A leucine at the very end of the target chain marked this site, just beyond a sheet of hydrophobic side chains bordered by charged ones. The target was elongation factor 1-beta from Thermoprotei, and the binder was a nanobody. All structures and outcomes here were computed, with nothing measured in the lab.

Target: MADVVAIVKIYPSEDVSDMESLILRISESLPNTYRIIANETIEIAYGYKALLLHIRFPENTEGGTEELESKILSVTGVSSVEIEAVSRVL

Starting binder: EVQLVESGGGLVQPGGSLRLSCAASGFTSIRYYIIGWVRRAPGKGEELVAYIIPRVGYTDYADSVKGRFTISADISKNTAYLQMNSLRVEDTAVYYCAKWDFSPRPTEPHWGQGTLVTVSS

Co-folded model of the target and the binder:
């Protein structure tokens, strides 16, 4: 069981009002080898929140986090994506 | 200096229970890491038994222990626990507490000293 857990910070575009809808769209954009295991919202400026996702995926994923970043960035309502940190369990 | 100190191992009969503890020190809080248990039996490789991400409460288990073992964390005591129920002879191993850091690049885990669990009639 060689998996990676990535902490992914997502900056929503200004017109996003429903984080749950955004999370669902992100989930739909990802291949089934990625599992969103937790989500949080964090305030980065007064009245503006970013989405923090914990995403589990196989360690042997080609290109590391490249596909994950690309897929999330393509979702309507996502302005930018950062990989904050990773952990390889095992 | 990071330290992980396991306790709670011992000799138990099949069907019995044990609770392992992993007390952590030398870093701010287990809240910010992955904490888990890896076991090693003679002549076998390492098996990741269970892990928890205390910040978000996520847990996962090896198939071999699902339904029998429960991992938990008490952030206020900076301690993780592994409750082992319905123990079997094949659970006999040295159990190591491990901490995996979140960082920009994967790093090696920190290991405890291990605690021996022997399941025998």
């Amino acid at each position: 069981m060689a998996d990676v857990v990535a902490i992914v910070k997502i900056y929503p575009s200004e017109d996003v009002s429903d984080m749950e809808s955004l999370i669902l769209r992100i989930s739909e954009s990802l291949p089934n080898t990625y599992r969103i295991i937790a989500n949080e919202t964090i305030e980065i400026a007064y009245g503006y929140k970013a989405l923090l996702l914990h995403i589990r995926f196989p360690e042997n994923t080609e290109g590391g986090t490249e596909e994950l970043e690309s897929k999330i960035l393509s979702v309507t309502g996502v302005s930018s994506v950062e990989i904050e940190a990773v952990s390889r369990v095992l | 200096e990071v330290q992980l100190v396991e306790s709670g191992g011992g000799l138990v009969q099949p069907g019995g229970s044990l609770r392992l503890s992993c007390a952590a020190s030398g870093f701010t809080s287990i809240r910010y890491y992955i904490i888990g248990w890896v076991r090693r039996a003679p002549g076998k490789g390492e098996e990741l038994v269970a892990y928890i991400i205390p910040r978000v409460g996520y847990t996962d288990y090896a198939d071999s222990v699902k339904g029998r073992f429960t991992i938990s964390a008490d952030i206020s005591k900076n301690t993780a626990y592994l409750q082992m129920n319905s123990l079997r002879v094949e659970d006999t191993a040295v159990y190591y507490c491990a901490k995996w850091d979140f960082s920009p690049r994967p790093t090696e885990p920190h290991w405890g000293q291990g605690t021996l669990v022997t399941v025998s009639s």

Numbering runs sequentially along each chain, with no antibody scheme. Each mutant was made by swapping binder residues in the parent sequence, the best design up to that point.

The first mutant was P106F+E108D, in CDR3. P106 lay against target V86 and R88, while E108 had no lasting contact. Predicted binding improved, and both swaps were kept. F106 also reached target V4 and S87, so added burial may have helped, though its share could not be separated from that of D108, which had no steady partner.

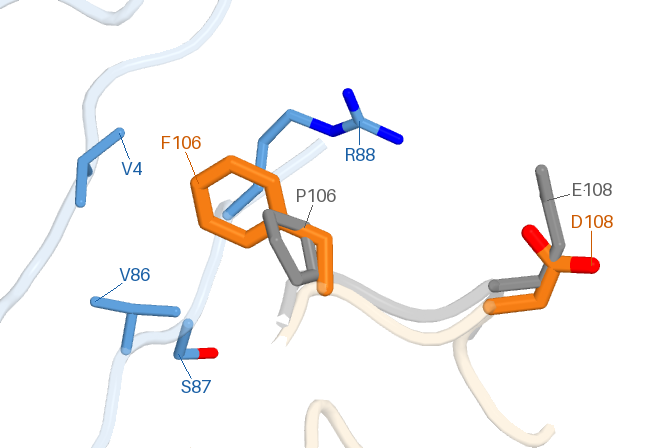
P106F+E108D, with old side chains in gray, new ones in orange, and target V4, V86, S87 and R88 in blue. Dashes in these pictures mark polar contacts in a single prediction; the discussion ignores those that don't recur across predictions.

Y58W replaced a CDR2 tyrosine that hydrogen-bonded to target R35 and R56 and rested on I37. Modelled binding went down, and Y58 stayed. Tryptophan lay against target R35 and I37 but made neither bond, probably for want of the hydroxyl.

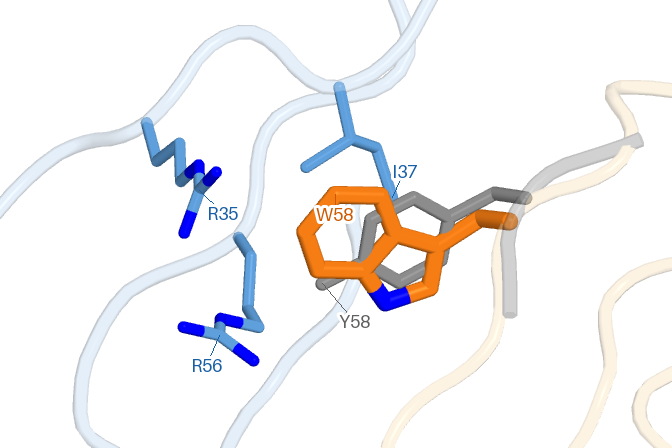
Y58W beside target R35, I37 and R56.

W100G+F106P removed two CDR3 rings. W100 had covered target V89 and L90, and F106 target V4, V86, S87 and R88. The pair raised predicted affinity and entered the parent sequence. G100 only grazed target S87 and L90, P106 met R88, and binder Y58 lost its bond to target R56. However, binder I34 gained target S87 and L90, and binder A98 also reached that leucine. Removing bulk may have let the target's tail settle closer.

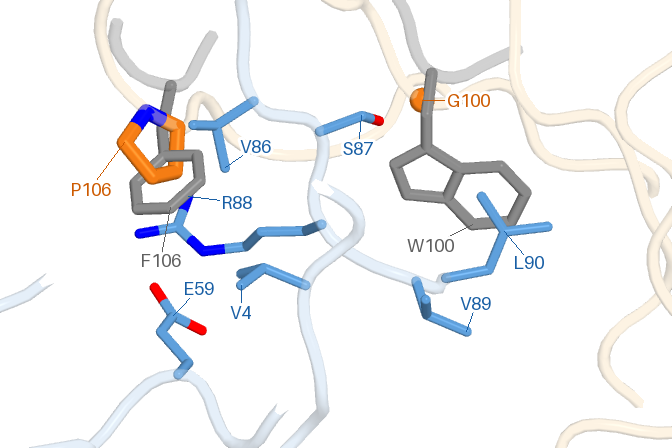
W100G+F106P beside target V4, E59 and V86 through L90.

S29D put a charge at a CDR1 position with no regular target contact. Computed affinity held, and the swap was not kept. Aspartate found no partner either, which probably explained the indifference.

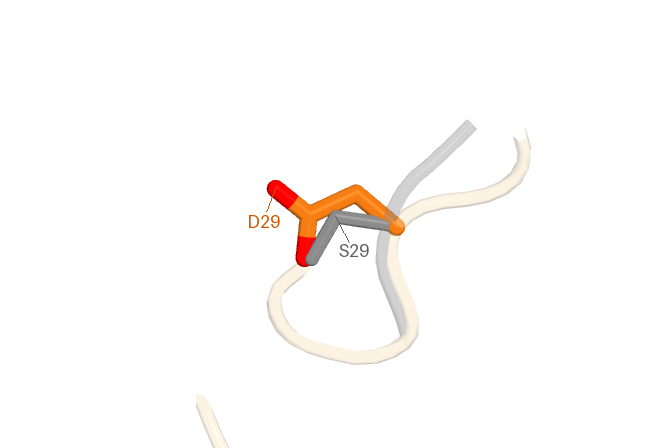
S29D, with no target residue near enough to draw.

F102M+T107S changed a CDR3 ring spanning target V5, I7, A85, V86 and S87, and a threonine whose backbone bonded to target R88. The predicted verdict was strongly detrimental, and the pair was dropped. M102 lost target V5 and V86, S107 only brushed R88, and binder R55 added contact with target E40. Weakening at either swapped position could have been responsible.

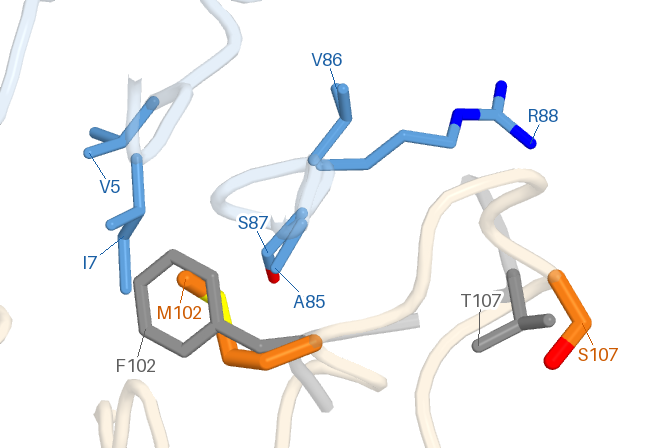
F102M+T107S beside target V5, I7 and A85 through R88.

S29D+S103K paired the contact-free CDR1 serine with a CDR3 serine that bonded to target V86, backbone to backbone. This mutant was predicted to bind about as well as the parent sequence, which stood. K103 kept the bond, as suits an interaction that needs no particular side chain, and D29 remained unengaged.

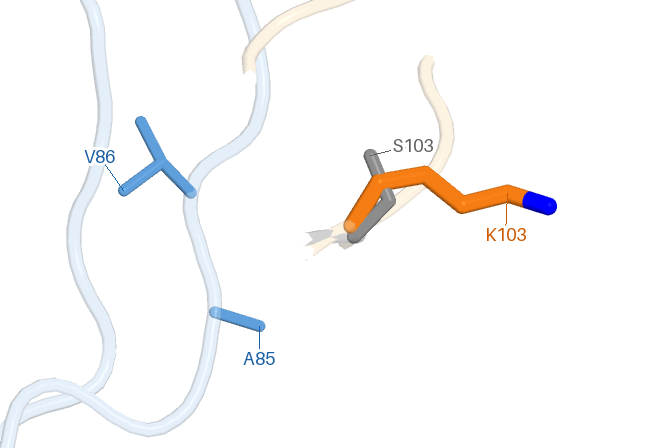
S103K beside target A85 and V86.

F102M+P106I altered the ring over target V5, I7 and A85 through S87, and the proline on target R88. Modelled binding fell steeply, and neither swap was kept. I106 added target V4 and V86, but M102 lost V5 and V86, and binder I34 lost target V89. Suspicion fell on the recurring methionine, though this pair did not isolate it.

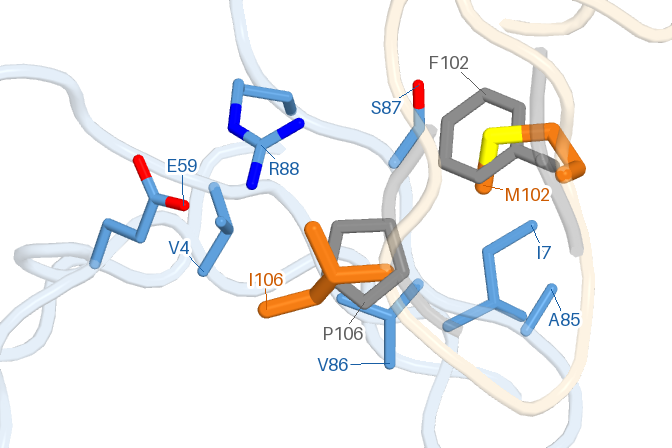
F102M+P106I beside target V4, I7, E59 and A85 through R88.

S103K+R105T changed the backbone partner of target V86 and a CDR3 arginine with no stable contact. Predicted affinity stayed at baseline, and the parent sequence was retained. The backbone bond survived and T105 engaged nothing, suggesting that neither side chain mattered much.

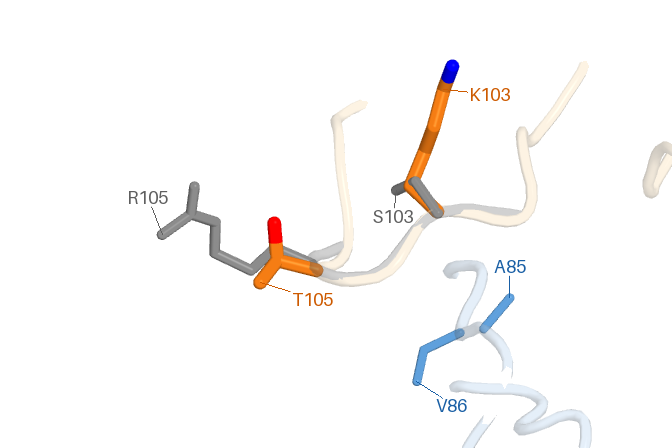
S103K+R105T beside target A85 and V86.

P106Q+T107W replaced two neighbours of target R88, one resting on it and one bonded to it through the backbone. Expected affinity decreased sharply, and the mutant was discarded. It could not be placed reliably on the target, so no contacts explained the loss. A looser or more crowded CDR3 was one possibility.

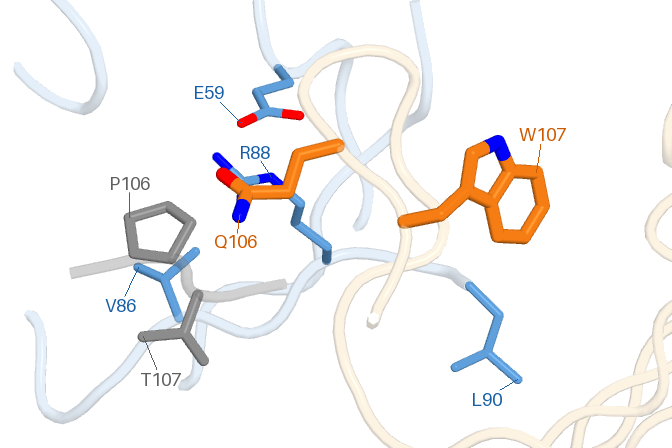
P106Q+T107W laid onto the parent sequence's pose, beside target E59, V86, R88 and L90.

R55A+P106M removed a CDR2 arginine salt-bridged to target E40 and the proline on target R88. The computed verdict was heavily unfavourable, and the parent sequence stood. With no trustworthy binding geometry, the lost charge could not be told apart from a change in loop shape.

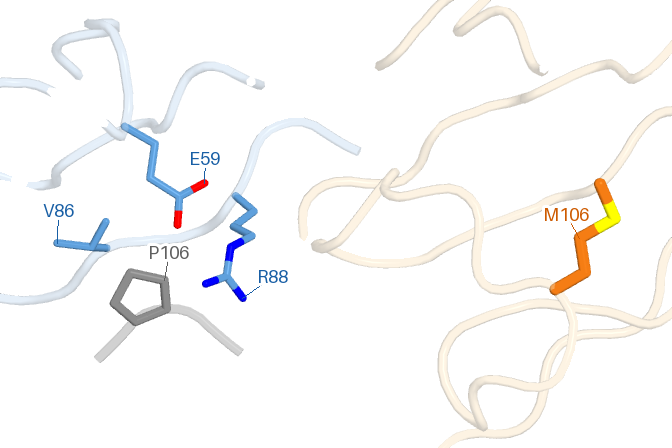
P106M laid onto the parent sequence's pose, beside target E59, V86 and R88.

G100L+R105G changed the glycine that skimmed target S87 and L90, along with the unengaged arginine. The mutant was predicted to bind far worse and was set aside. Its placement was uncertain. Leucine may have refilled the space beside the target's tail, although glycine at 105 could also have loosened CDR3.

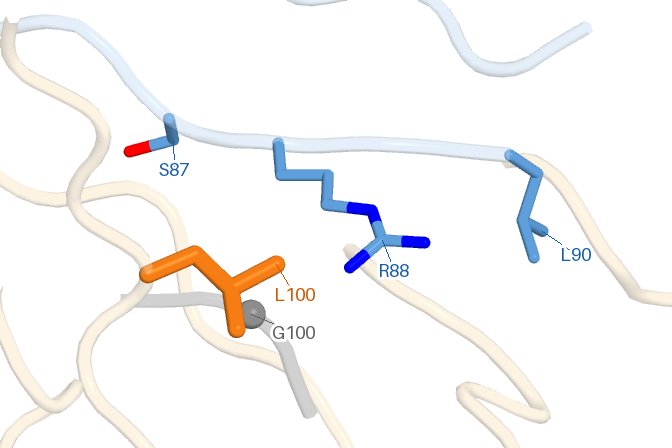
G100L beside target S87, R88 and L90.

I34H replaced a CDR1 isoleucine touching target V5, S87, V89 and L90. Modelled binding dropped a long way, so I34 stayed. Histidine hydrogen-bonded to target S87 and kept L90 but lost both valines. Binder Y51 and T107 lost their bonds to target R56 and R88, and binder F102 lost target V86. A polar ring apparently fitted this greasy patch poorly.

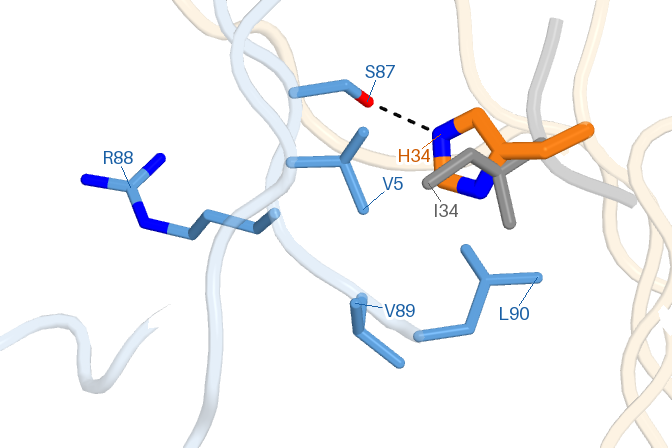
I34H beside target V5 and S87 through L90.

Y51F+D108Y changed a CDR2 tyrosine that bonded to target R56 and touched V89, and an aspartate that by now formed a salt bridge with target R88. The pair greatly lowered predicted affinity and was rejected. The binder shifted, with F51 on target V89 and L90 and Y108 bonded to the backbone of R88. Despite some gains elsewhere, binder I34 and I53 lost hydrophobic contacts. Giving up either original link to an arginine could have caused this.

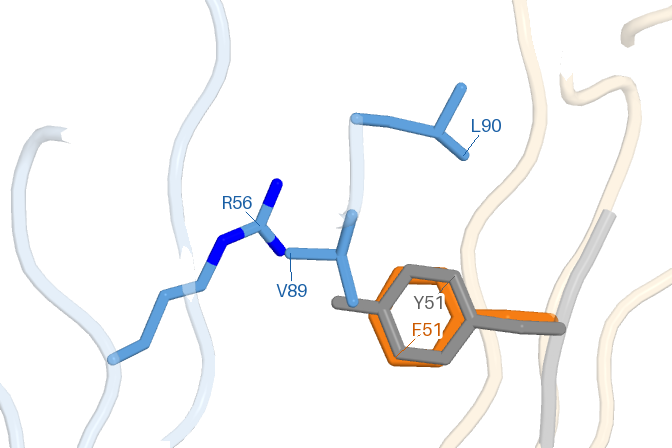
Y51F beside target R56, V89 and L90, with the old binder laid onto the new pose.

V56L+P106A enlarged a CDR2 valine nestled against target A38, E40 and H54, and replaced the proline on target R88. Computed affinity decreased steeply, and both swaps were dropped. No dependable pose emerged, leaving crowding at 56 and flexibility at 106 as guesses.

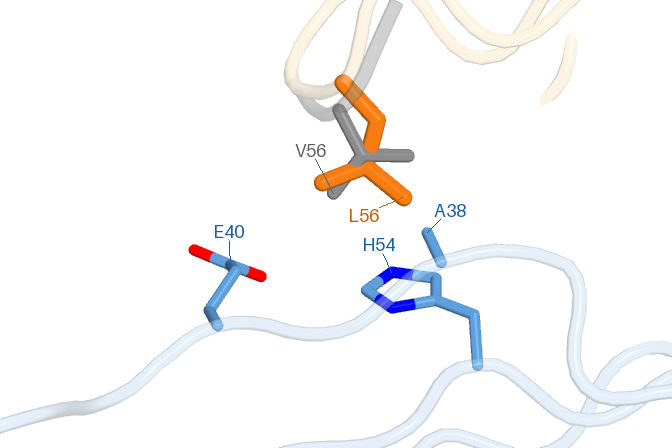
V56L laid onto the parent sequence's pose, beside target A38, E40 and H54.

I30V shortened a CDR1 residue with no persistent target contact. The predicted verdict was beneficial, and the swap joined the parent sequence. V30 had no steady contact either, but binder Y32 now lay on target I7 and E40 and hydrogen-bonded to the latter. Binder I34 and I53 left target V5, and binder R55 lost its salt bridge to target E40. The benefit seemed indirect, perhaps through a repositioned CDR1.

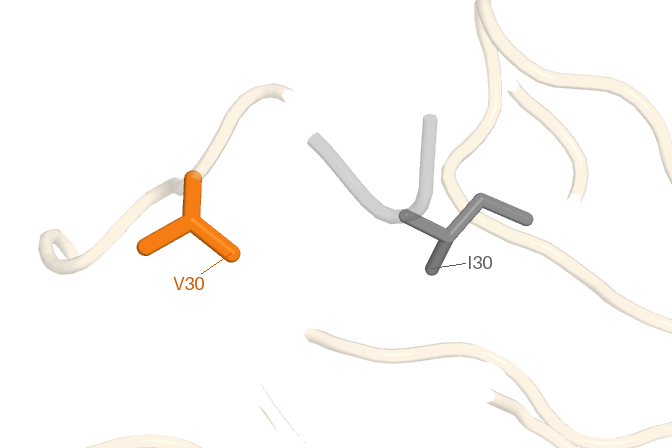
I30V, with the old binder laid onto the new pose and no target residue near enough to draw.

I34L+S103M changed the isoleucine on target S87, V89 and L90 and the serine bonded to the backbone of target V86. Predicted binding was far weaker, and the mutant was discarded. It had no credible pose. Since 103 had tolerated lysine, the altered branching at 34 was the likelier cause, though unproven.

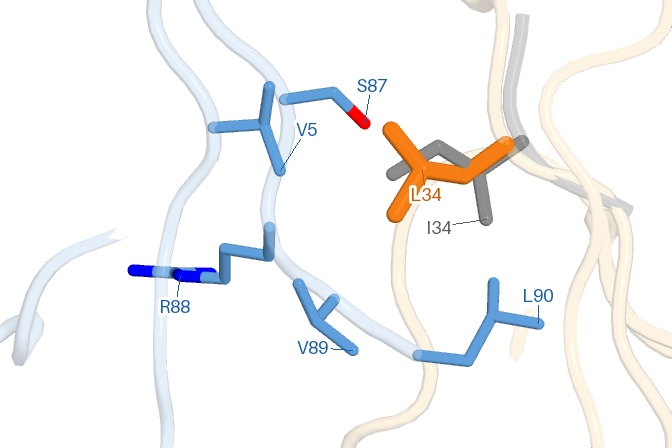
I34L laid onto the parent sequence's pose, beside target V5 and S87 through L90.

I35W+V56T replaced a CDR1 residue that scarcely reached target L90, and the valine on target A38, E40 and H54. Modelled binding plunged, and neither swap was kept. W35 remained marginal and T56 held only target A38, although binder R55 and D60 gained salt bridges to target E40 and R35. Polarity at 56 may have hurt, or the tryptophan may have strained the nanobody's fold.

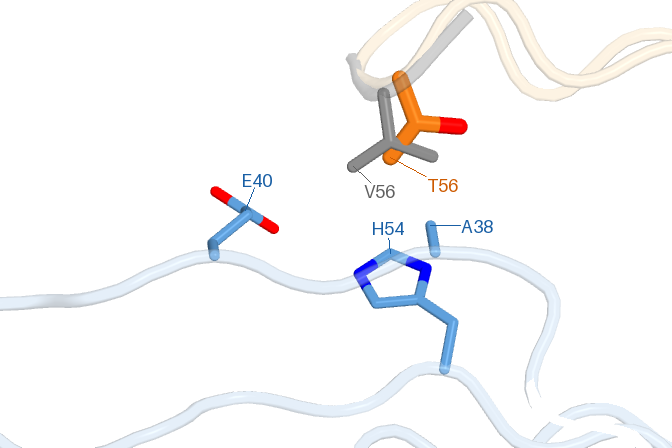
V56T beside target A38, E40 and H54.

F102M alone replaced the ring on target V5, I7, A85, V86 and S87. It lowered predicted affinity greatly, and F102 stayed. Methionine kept all of these but A85, while binder I34 lost target S87 and binder D108 lost its salt bridge to target R88. The swap was thus damaging by itself, probably because a flexible chain could not brace the interface as a flat ring did.

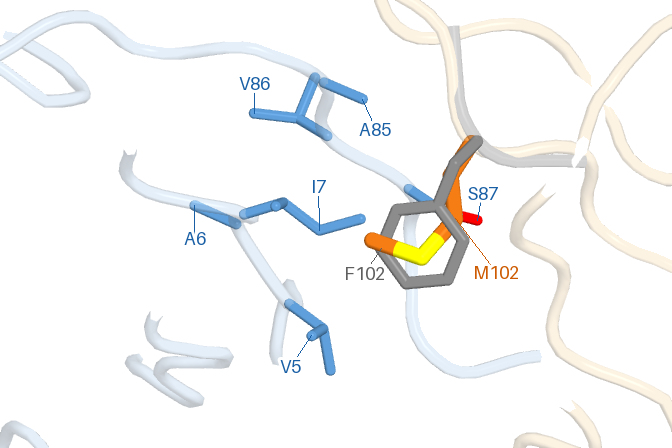
F102M beside target V5, A6, I7, A85, V86 and S87.

The best design was I30V+W100G+E108D. It was predicted to bind far better than the start, with a confidently modelled interface.

Final binder: EVQLVESGGGLVQPGGSLRLSCAASGFTSVRYYIIGWVRRAPGKGEELVAYIIPRVGYTDYADSVKGRFTISADISKNTAYLQMNSLRVEDTAVYYCAKGDFSPRPTDPHWGQGTLVTVSS

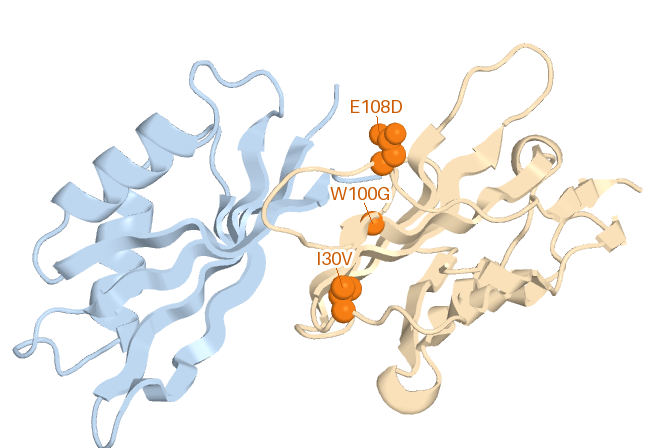
The final complex, with the target pale blue, the binder pale orange and the side chains that differ from the start as orange spheres.

Overall, the predictions favoured a hydrophobic centre with closely fitted shapes. That meant phenylalanine at binder 102 over target V5, I7 and A85 through S87, and isoleucine at 34 against target S87, V89 and L90. Paired swaps also pointed, less firmly, to valine at 56 beside target A38, E40 and H54, and to glycine at 100, which seemed to leave room for target L90 among binder I34, L48, A98 and P109.

Around that centre, the favoured design met target R56 with binder Y51 and D60, target R88 with binder D108, and target E40 with binder Y32, a contact that came with valine at 30. Binder 103 supplied a backbone bond to target V86 and, like 29 and 105, tolerated a change of side chain.

The predictions argued directly against methionine at 102, histidine at 34 and tryptophan at 58. They also suggested care with P106 once G100 was present, although it was never swapped alone. New hydrogen bonds or salt bridges did not rescue predicted binding in mutants that lost the close fit at 34 or 56 by swapping those residues.